The target was ribose-5-phosphate isomerase A from Yersinia pestis.

Target sequence: MSNQQNDAKRAAARRVIQDFVFDGMTLGLGSGTTSHFFVRELGQHVAKGLQLTCTTTSRATSEVARDVGIELSDPNEMNEIDLTIDGPDEIDRRV

Starting minibinder sequence: SPDRLEASVEAVRGESGNVELVLDVRFGRNQRILFLDASEFNAMIESVEKSPEDNRLVMDLIFANGRRARVTVVVDGPTATATIERLD

This is the structural model for those sequences.
């Protein structure tokens, strides 16, 4: 899709990070294209010193997270997740 | 309360005018943020072209505590609203 559709996804990701993501949080990172935009935006904040513990649900999302310098934890060793980020590919939809 | 359910939705607009919906869903202490592409939402509405009320997206969610909830998002003009109900 066009870069114009991507600017809304980046703006939404930045808004969520600004409003809901804080130092020391534990995040679950979902799969799908929109989640990957979120992960890429998150990596910029981590590079500037944001400290997070993250886990993923898919190999693809794990690769994106590592590409941007996000440290991943074993989900089996984590008992609490403060915030989960999902995209439309992980939702059962009905009309 | 560990059984408290809350949902809200906000439209976030990029510089090009494209929109992403941000759905914030909470079940007790569990919080989920879901990103919904407004163009995908509009495409779903187009498939149900004969009803003026078919501006809804219904999502069934499973939370970490094993509980289930249904979220309904309704787009009405410039606004979107979300409601939530337990399924278990």
């Amino acid at each position: 899709m066009s870069n114009q559709q991507n600017d809304a996804k980046r703006a939404a990701a930045r808004r969520v990070i600004q409003d809901f993501v804080f130092d020391g949080m534990t995040l679950g990172l979902g799969s799908g294209t929109t989640s990957h935009f979120f992960v890429r935006e998150l990596g910029q904040h981590v590079a500037k010193g944001l400290q997070l513990t993250c886990t993923t649900t898919s190999r693809a999302t794990s690769e994106v997270a590592r590409d941007v310098g996000i440290e991943l934890s074993d989900p089996n060793e984590m008992n609490e997740i403060d915030l989960t980020i999902d995209g439309p590919d992980e939702i059962d939809r009905r009309v | 309360s560990p059984d408290r359910l809350e949902a809200s939705v906000e439209a976030v607009r990029g510089e090009s005018g494209n929109v992403e919906l941000v759905l914030d869903v909470r079940f007790g202490r569990n919080q989920r943020i879901l990103f919904l592409d407004a163009s995908e939402f509009n495409a779903m509405i187009e498939s149900v072209e004969k009803s003026p009320e078919d501006n809804r997206l219904v999502m069934d969610l499973i939370f970490a505590n094993g509980r289930r909830a249904r979220v309904t998002v309704v787009v009405d003009g410039p606004t979107a609203t979300a409601t939530i109900e337990r399924l278990d």

All complexes described here were computer models, and the binding outcomes were predicted from them rather than measured.

## Trial 1: Isoleucine 33 to arginine

The first replacement changed binder isoleucine 33, in the third strand, to arginine. Its side chain had rested against target Val16, Phe20, Leu83 and Ile85, while its backbone hydrogen-bonded to that of target Thr84 and Asp86.

The variant underperformed the starting design by a wide margin in silico, and the model could not place it reliably on the target. Arginine probably brought too much length and an unpaired charge into a hydrophobic patch. The starting design remained the current lead.

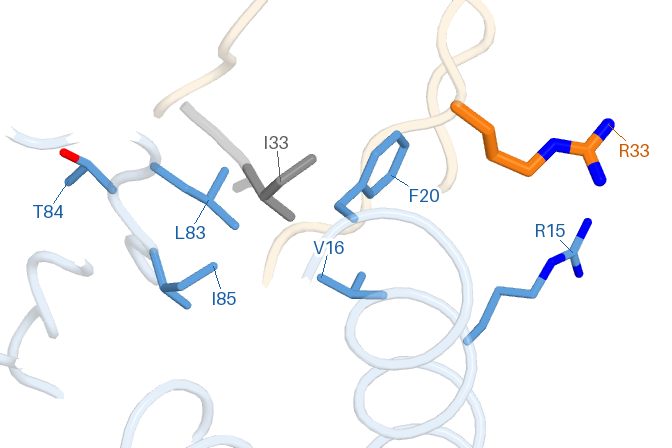
Isoleucine 33 (gray) to arginine (orange), overlaid on the earlier pose, with target residues including Val16, Phe20, Leu83 and Ile85 in blue. Only one of the repeated predictions is pictured each time, with dashes for its possible hydrogen bonds; the text follows the consensus of the predictions, so the two can differ.

## Trial 2: Leucine 36 to arginine

Farther along the same strand, binder leucine 36 was changed to arginine. The leucine had only grazed target Ile91.

This design heavily underperformed the current lead in silico and was discarded. No dependable arrangement of the complex emerged. Such a faint original contact did not explain so large a loss, although a long, charged side chain may have been hard to accommodate there.

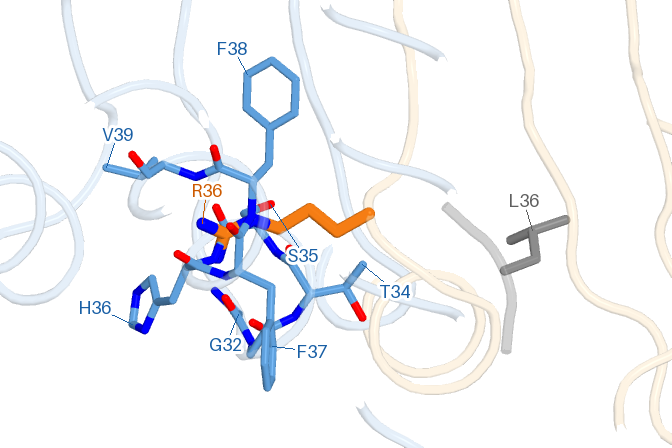
Leucine 36 to arginine, overlaid on the earlier pose, beside target residues Gly32 through Val39.

## Trial 3: Glutamine 31 to glutamate

Binder glutamine 31, also in the third strand, was changed to glutamate. It had leaned on target Leu83 and shared a backbone hydrogen bond with target Thr84.

In silico, the variant roughly matched the current lead, which stayed in place. Glutamate preserved both interactions, as suited its similar shape. Elsewhere, binder Asp24 met target Phe20 and binder Glu10 came near the like-charged target Asp19, with no evident net effect.

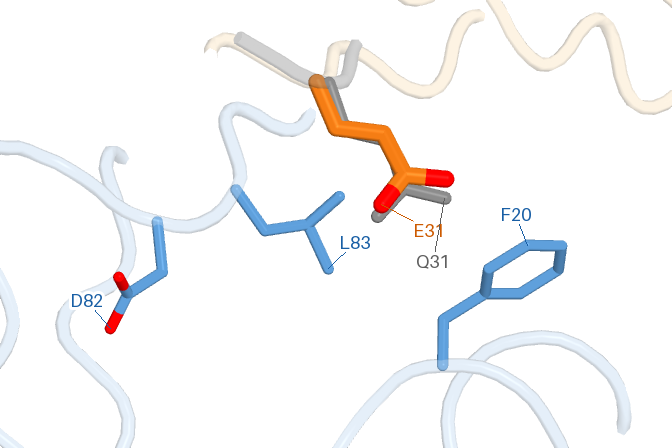
Glutamine 31 to glutamate, with target Phe20, Asp82 and Leu83.

## Trial 4: Glutamine 31 to histidine

The next replacement took binder glutamine 31 to histidine, again altering the residue that touched target Leu83 and paired with the backbone of target Thr84.

The variant outperformed the current lead in silico and took its place. Histidine kept both interactions and also reached target Phe20. Binder Asp24 and Leu36 gained contacts with target Phe20 and Pro88, respectively, while binder Leu34 lost those with target Asp86 and Ile91. A ring beside the aromatic Phe20 may have helped in this setting, but with several contacts moving, the cause was uncertain.

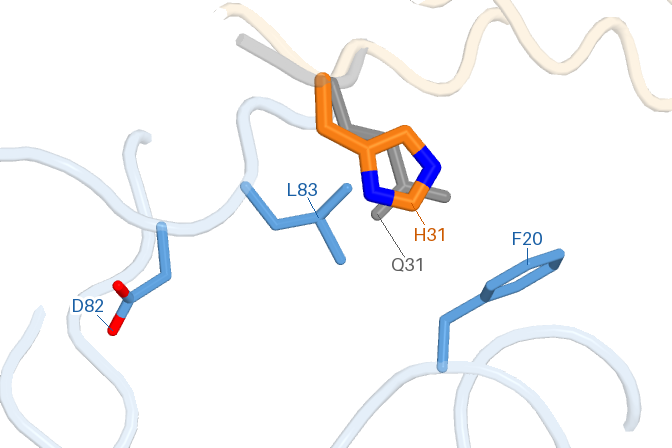
Glutamine 31 to histidine, with target Phe20, Asp82 and Leu83.

## Trial 5: Arginine 32 to tryptophan

With His31 in place, neighboring binder arginine 32 was changed to tryptophan. The arginine had lain against target Thr84 and formed a salt bridge with target Asp86.

This design outperformed the current lead in silico, so Trp32 was carried forward with His31. Tryptophan kept the Thr84 contact and gave up the salt bridge. Binder Leu34 regained its contact with target Asp86, and binder Glu10 moved away from target Asp19, though some hydrophobic contacts elsewhere lapsed. The broad indole ring may have covered the target strand better than a flexible arginine, whose salt bridge was apparently dispensable.

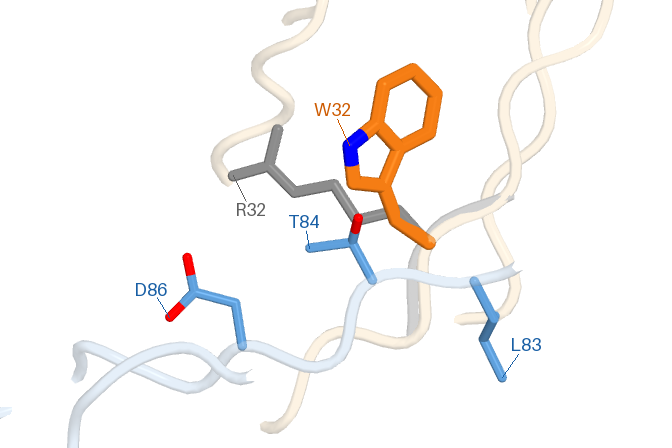
Arginine 32 to tryptophan, with target Leu83, Thr84 and Asp86.

## Trial 6: Glutamate 15 to lysine

Changing binder glutamate 15 to lysine reversed a charge in a loop. The glutamate had hydrogen-bonded to target Asp7 through its backbone.

The variant performed on a par with the current lead in silico and was not kept. Lysine made the same bond. Because that interaction used the binder's main chain, the charge of the side chain probably mattered little.

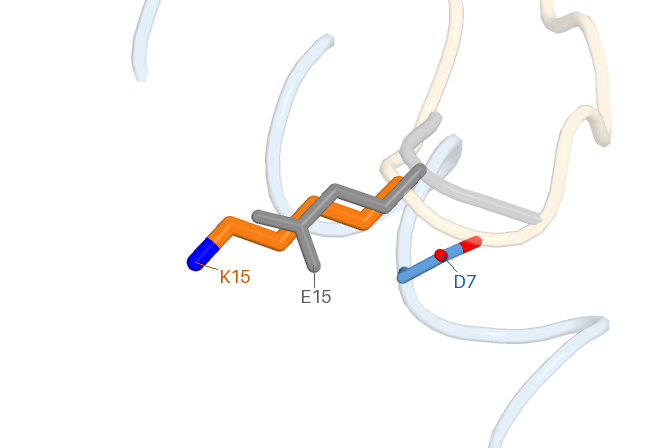
Glutamate 15 to lysine, with target Asp7.

## Trial 7: Valine 12 to alanine

In the first strand, binder valine 12 was trimmed to alanine. It had sat against Ala11 and Ala12 on a target helix.

No clear difference emerged in silico, and the current lead kept its valine. Alanine still reached both target residues, which suggested that a methyl group sufficed at this close approach. The backbone of binder Ala11 gained a hydrogen bond to target Arg15, while binder Leu34 lost touch with target Asp86.

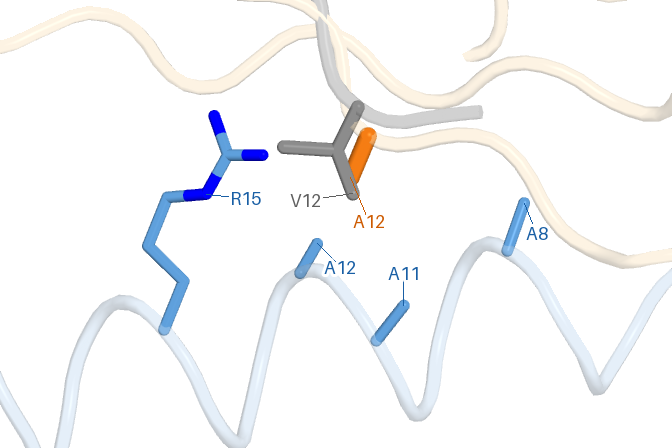
Valine 12 to alanine, with target Ala8, Ala11, Ala12 and Arg15.

## Trial 8: Isoleucine 33 to histidine

Binder isoleucine 33 was next changed to histidine. In the current lead it nestled among target Val16, Phe20, Leu83 and Ile85 and made backbone hydrogen bonds to target Thr84 and Asp86.

In silico, the variant underperformed severely and was dropped. It yielded no trustworthy bound pose. Histidine is shorter than arginine and usually neutral, so the two results together suggested that this patch tolerated polar groups poorly and suited the branched hydrocarbon of isoleucine.

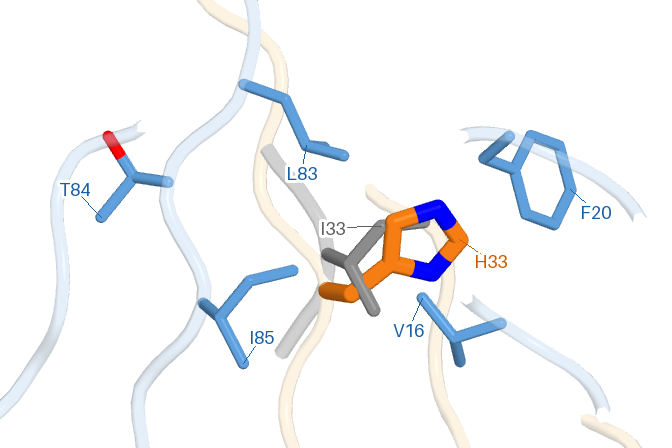
Isoleucine 33 to histidine, overlaid on the earlier pose, with target Val16, Phe20, Leu83, Thr84 and Ile85.

## Trial 9: Arginine 13 to phenylalanine

This replacement turned binder arginine 13, in the first strand, to phenylalanine. The arginine had made no lasting contact with the target.

The result was level with the current lead in silico, and arginine stayed. The new ring merely brushed target Ala8 and Ala11, probably burying too little surface to make a difference.

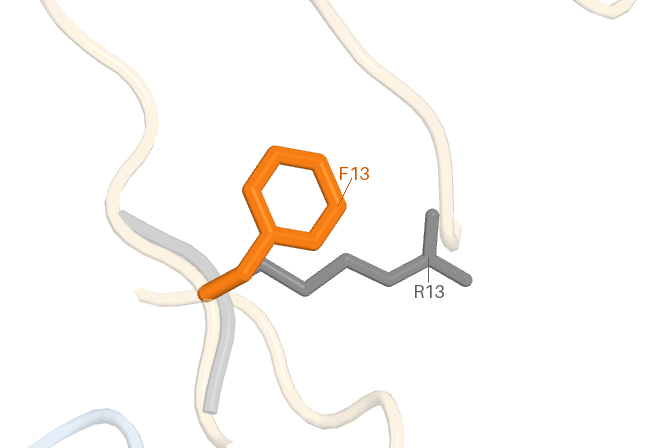
Arginine 13 to phenylalanine, with no target residue near enough to be drawn.

## Trial 10: Histidine 31 to arginine

Binder histidine 31 was changed to arginine. The histidine had touched target Phe20 and Leu83 and paired with the backbone of target Thr84.

The two designs performed about equally in silico, so the current lead retained His31. Arginine reproduced all of these interactions. Its hydrocarbon stem could plausibly lie along the hydrophobic residues while its charged tip stayed in water, an option it seemed to lack at binder position 33.

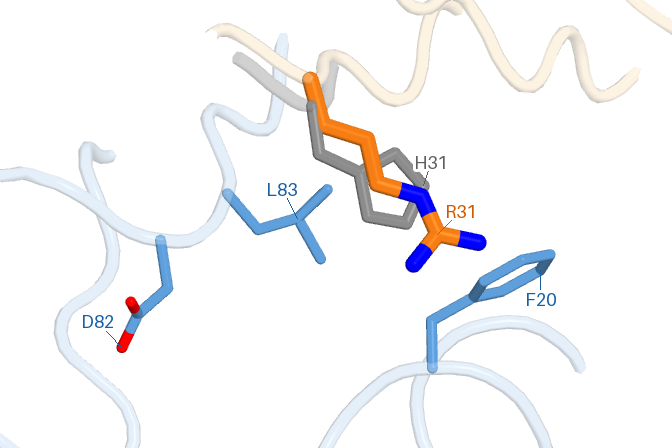
Histidine 31 to arginine, with target Phe20, Asp82 and Leu83.

## Trial 11: Glutamate 10 to aspartate

In the first strand, binder glutamate 10 was shortened to aspartate. It had formed a salt bridge with target Arg15.

The variant neither outperformed nor underperformed the current lead in silico and was set aside. The salt bridge survived, perhaps because the flexible arginine could adjust to a shorter partner. Binder Asn18 lost its hydrogen bonds to the backbone of target Gln4 and Gln5, and binder Phe35 gained a contact with target Ala13.

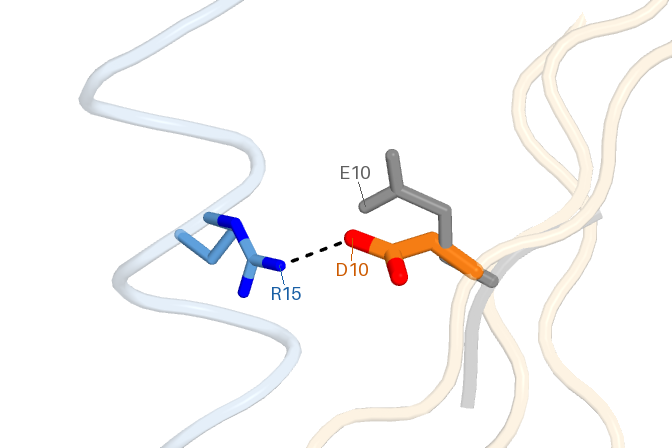
Glutamate 10 to aspartate, with target Arg15.

## Trial 12: Leucine 34 to alanine

Binder leucine 34, in the middle of the third strand, was cut back to alanine. Its side chain had rested on target Asp86.

This variant underperformed the current lead in silico and was rejected. Alanine scarcely reached Asp86, the binder shifted on the target, and binder Glu20 lost a hydrogen bond to target Thr34. The bulk of leucine may have helped to hold the paired strands in position.

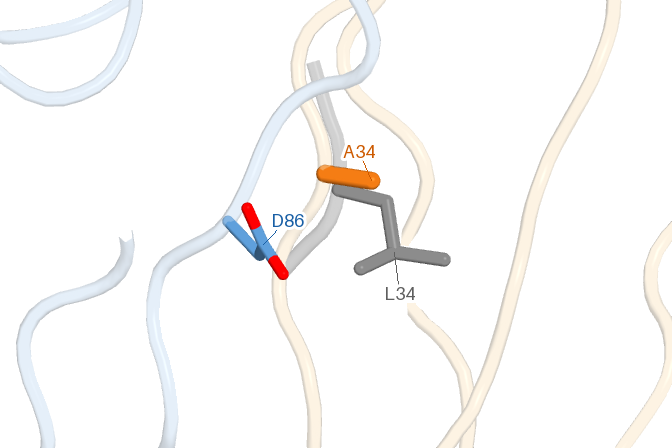
Leucine 34 to alanine, with target Asp86.

## Trial 13: Glutamate 20 to isoleucine

In the second strand, binder glutamate 20 was changed to isoleucine. It had touched target Ala8, Lys9, Ala12 and Thr34, with a salt bridge to Lys9 and a hydrogen bond to Thr34, and lay near the like-charged target Asp89.

In silico, the design was comparable to the current lead and was not adopted. Isoleucine kept the contacts with target Ala8, Lys9 and Ala12 but made neither polar interaction, and binder Asp37 also lost its salt bridge to target Lys9. Hydrophobic packing and relief from charge repulsion may have offset those losses.

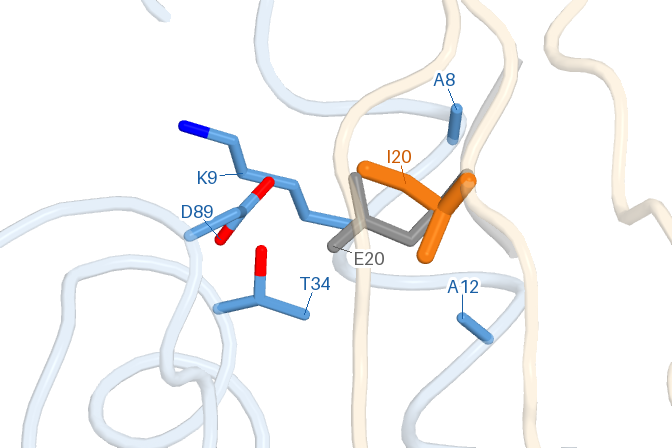
Glutamate 20 to isoleucine, with target Ala8, Lys9, Ala12, Thr34 and Asp89.

## Trial 14: Serine 16 to aspartate

Binder serine 16, in the loop between the first two strands, was changed to aspartate. The serine had touched target Gln4 and hydrogen-bonded to its backbone, and had bonded to target Asp7 through both main chain and side chain.

The variant greatly underperformed the current lead in silico, and serine was retained. Those interactions vanished, leaving aspartate next to the negative charge of target Asp7. The binder shifted, and its Glu15 and Asn18 lost their hydrogen bonds to the target too. Exchanging a hydrogen-bond donor for a repelling carboxylate probably dislodged the loop.

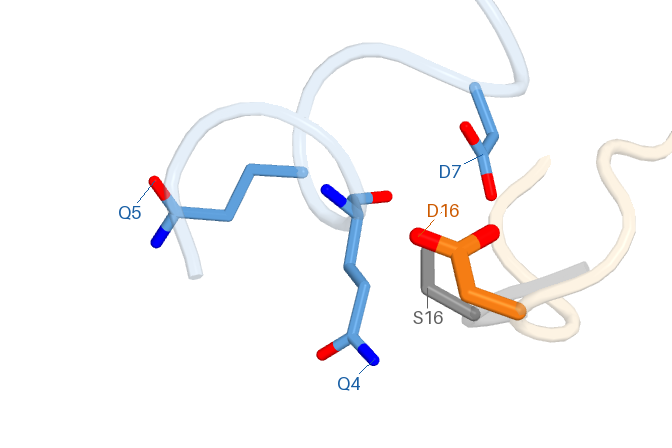
Serine 16 to aspartate, with target Gln4, Gln5 and Asp7.

## Trial 15: Arginine 26 to glutamine

Binder arginine 26, in the second strand, was changed to glutamine. It had made only glancing contact with target Phe20.

Performance in silico was essentially unchanged, and the current lead stood. Glutamine had no persistent target contact, and the salt bridge between binder Arg29 and target Glu80 disappeared. Neither lost interaction seemed to have contributed much.

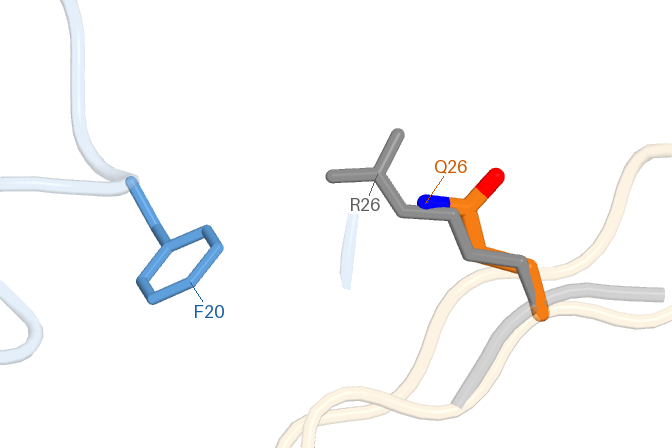
Arginine 26 to glutamine, with target Phe20.

## Trial 16: Phenylalanine 35 to aspartate

In the third strand, binder phenylalanine 35 was changed to aspartate. Its ring had fitted among target Ala12, Val16, Thr34, Phe38 and Ile85, and its backbone had hydrogen-bonded to that of target Asp86.

The design underperformed the current lead in silico and went no further. Aspartate touched only target Thr34 and lost the backbone bond, while binder Asn18, Glu20 and Asp37 also lost polar interactions. A charge at this largely hydrophobic pocket, together with weakened strand pairing, was the likely cause.

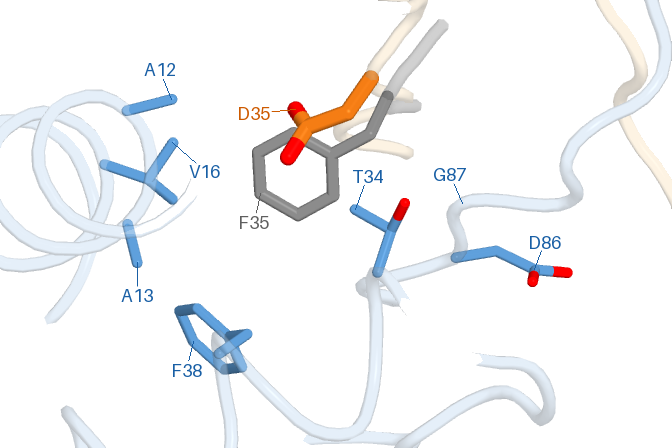
Phenylalanine 35 to aspartate, with target residues including Ala12, Val16, Thr34, Phe38 and Asp86.

## Trial 17: Arginine 13 to valine

Binder arginine 13, which had no stable partner on the target, was this time changed to valine.

The variant kept pace with the current lead in silico but did not replace it. Valine found no stable partner either. With charged, aromatic and branched side chains all faring alike, this position probably lay outside the working interface.

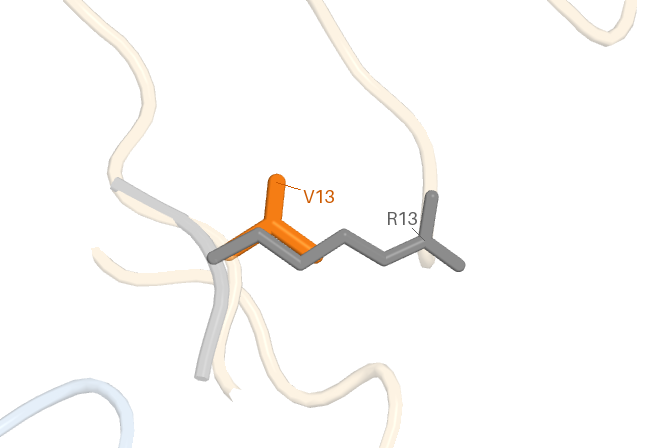
Arginine 13 to valine, with no target residue close enough to appear.

## Trial 18: Phenylalanine 35 to leucine

This replacement took binder phenylalanine 35 to leucine. The phenylalanine had contacted target Ala12, Val16, Thr34, Phe38 and Ile85 and paired with the backbone of target Asp86.

In silico, the variant performed much like the current lead, which kept Phe35. Like aspartate, leucine touched only target Thr34 with its side chain, but it preserved the backbone bond to Asp86. The comparison suggested that nonpolar character and intact strand pairing mattered more here than the ring's full reach.

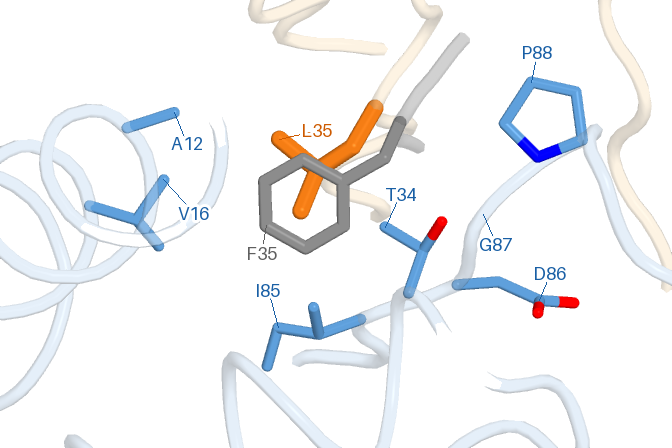
Phenylalanine 35 to leucine, with target residues including Ala12, Val16, Thr34, Ile85 and Asp86.

## Trial 19: Histidine 31 to glutamine

Changing binder histidine 31 to glutamine restored the starting residue, now beside Trp32. The histidine had contacted target Phe20 and Leu83 and the backbone of target Thr84.

The variant roughly equaled the current lead in silico, and His31 remained. Glutamine lost the Phe20 contact and kept the others. The earlier advantage of histidine was therefore not evident with Trp32 present, a difference that the contacts did not explain.

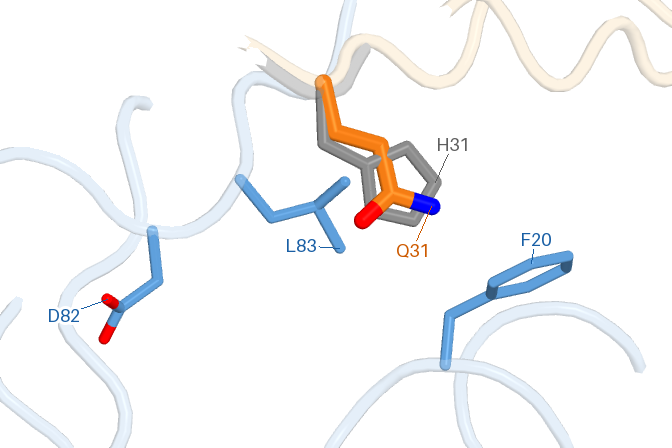
Histidine 31 to glutamine, with target Phe20, Asp82 and Leu83.

## The resulting design

The best design overall came from trial 5 and carried two replacements, glutamine 31 to histidine and arginine 32 to tryptophan. It far outperformed the starting design in silico, and its interface was predicted with confidence.

Final minibinder sequence: SPDRLEASVEAVRGESGNVELVLDVRFGRNHWILFLDASEFNAMIESVEKSPEDNRLVMDLIFANGRRARVTVVVDGPTATATIERLD

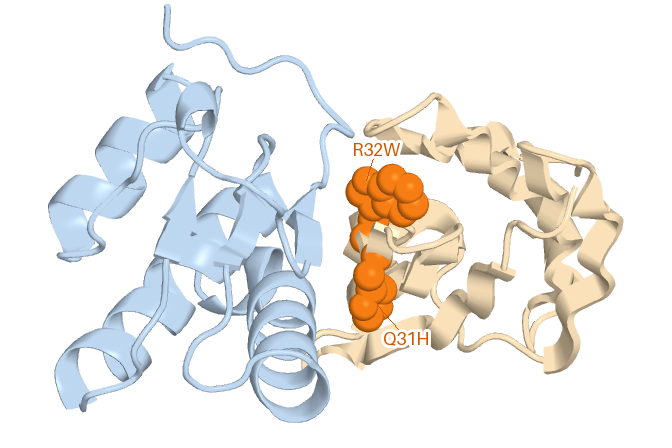
The whole final complex, with the target in pale blue, the binder in pale orange and the side chains of binder His31 and Trp32 as orange spheres.

## What this target wanted from a binder

The predictions favored a binder strand, at positions 31 to 35, that paired with the backbone of target Thr84 and Asp86 and laid nonpolar side chains on the adjoining hydrophobic surface. Binder Ile33 was central, facing target Val16, Phe20, Leu83 and Ile85. Binder position 35 accepted phenylalanine or leucine, position 34 preferred the bulk of leucine to alanine, and position 32 preferred tryptophan to arginine. Position 31 was more permissive: histidine helped at first, but arginine and glutamine did about as well beside Trp32.

The models also favored a second anchor, with the small, neutral binder Ser16 hydrogen-bonding to target Gln4 and Asp7. The replacements tried at binder positions 10, 12, 13, 15, 20 and 26 made little difference, and several salt bridges appeared dispensable.

The largest predicted losses came from arginine or histidine at binder position 33, arginine at 36 and aspartate at 16, with smaller but clear losses from aspartate at 35 and alanine at 34. On the whole, the predictions favored preserving the strand pairing, keeping polar groups out of the center of the hydrophobic patch and keeping negative charge off binder position 16.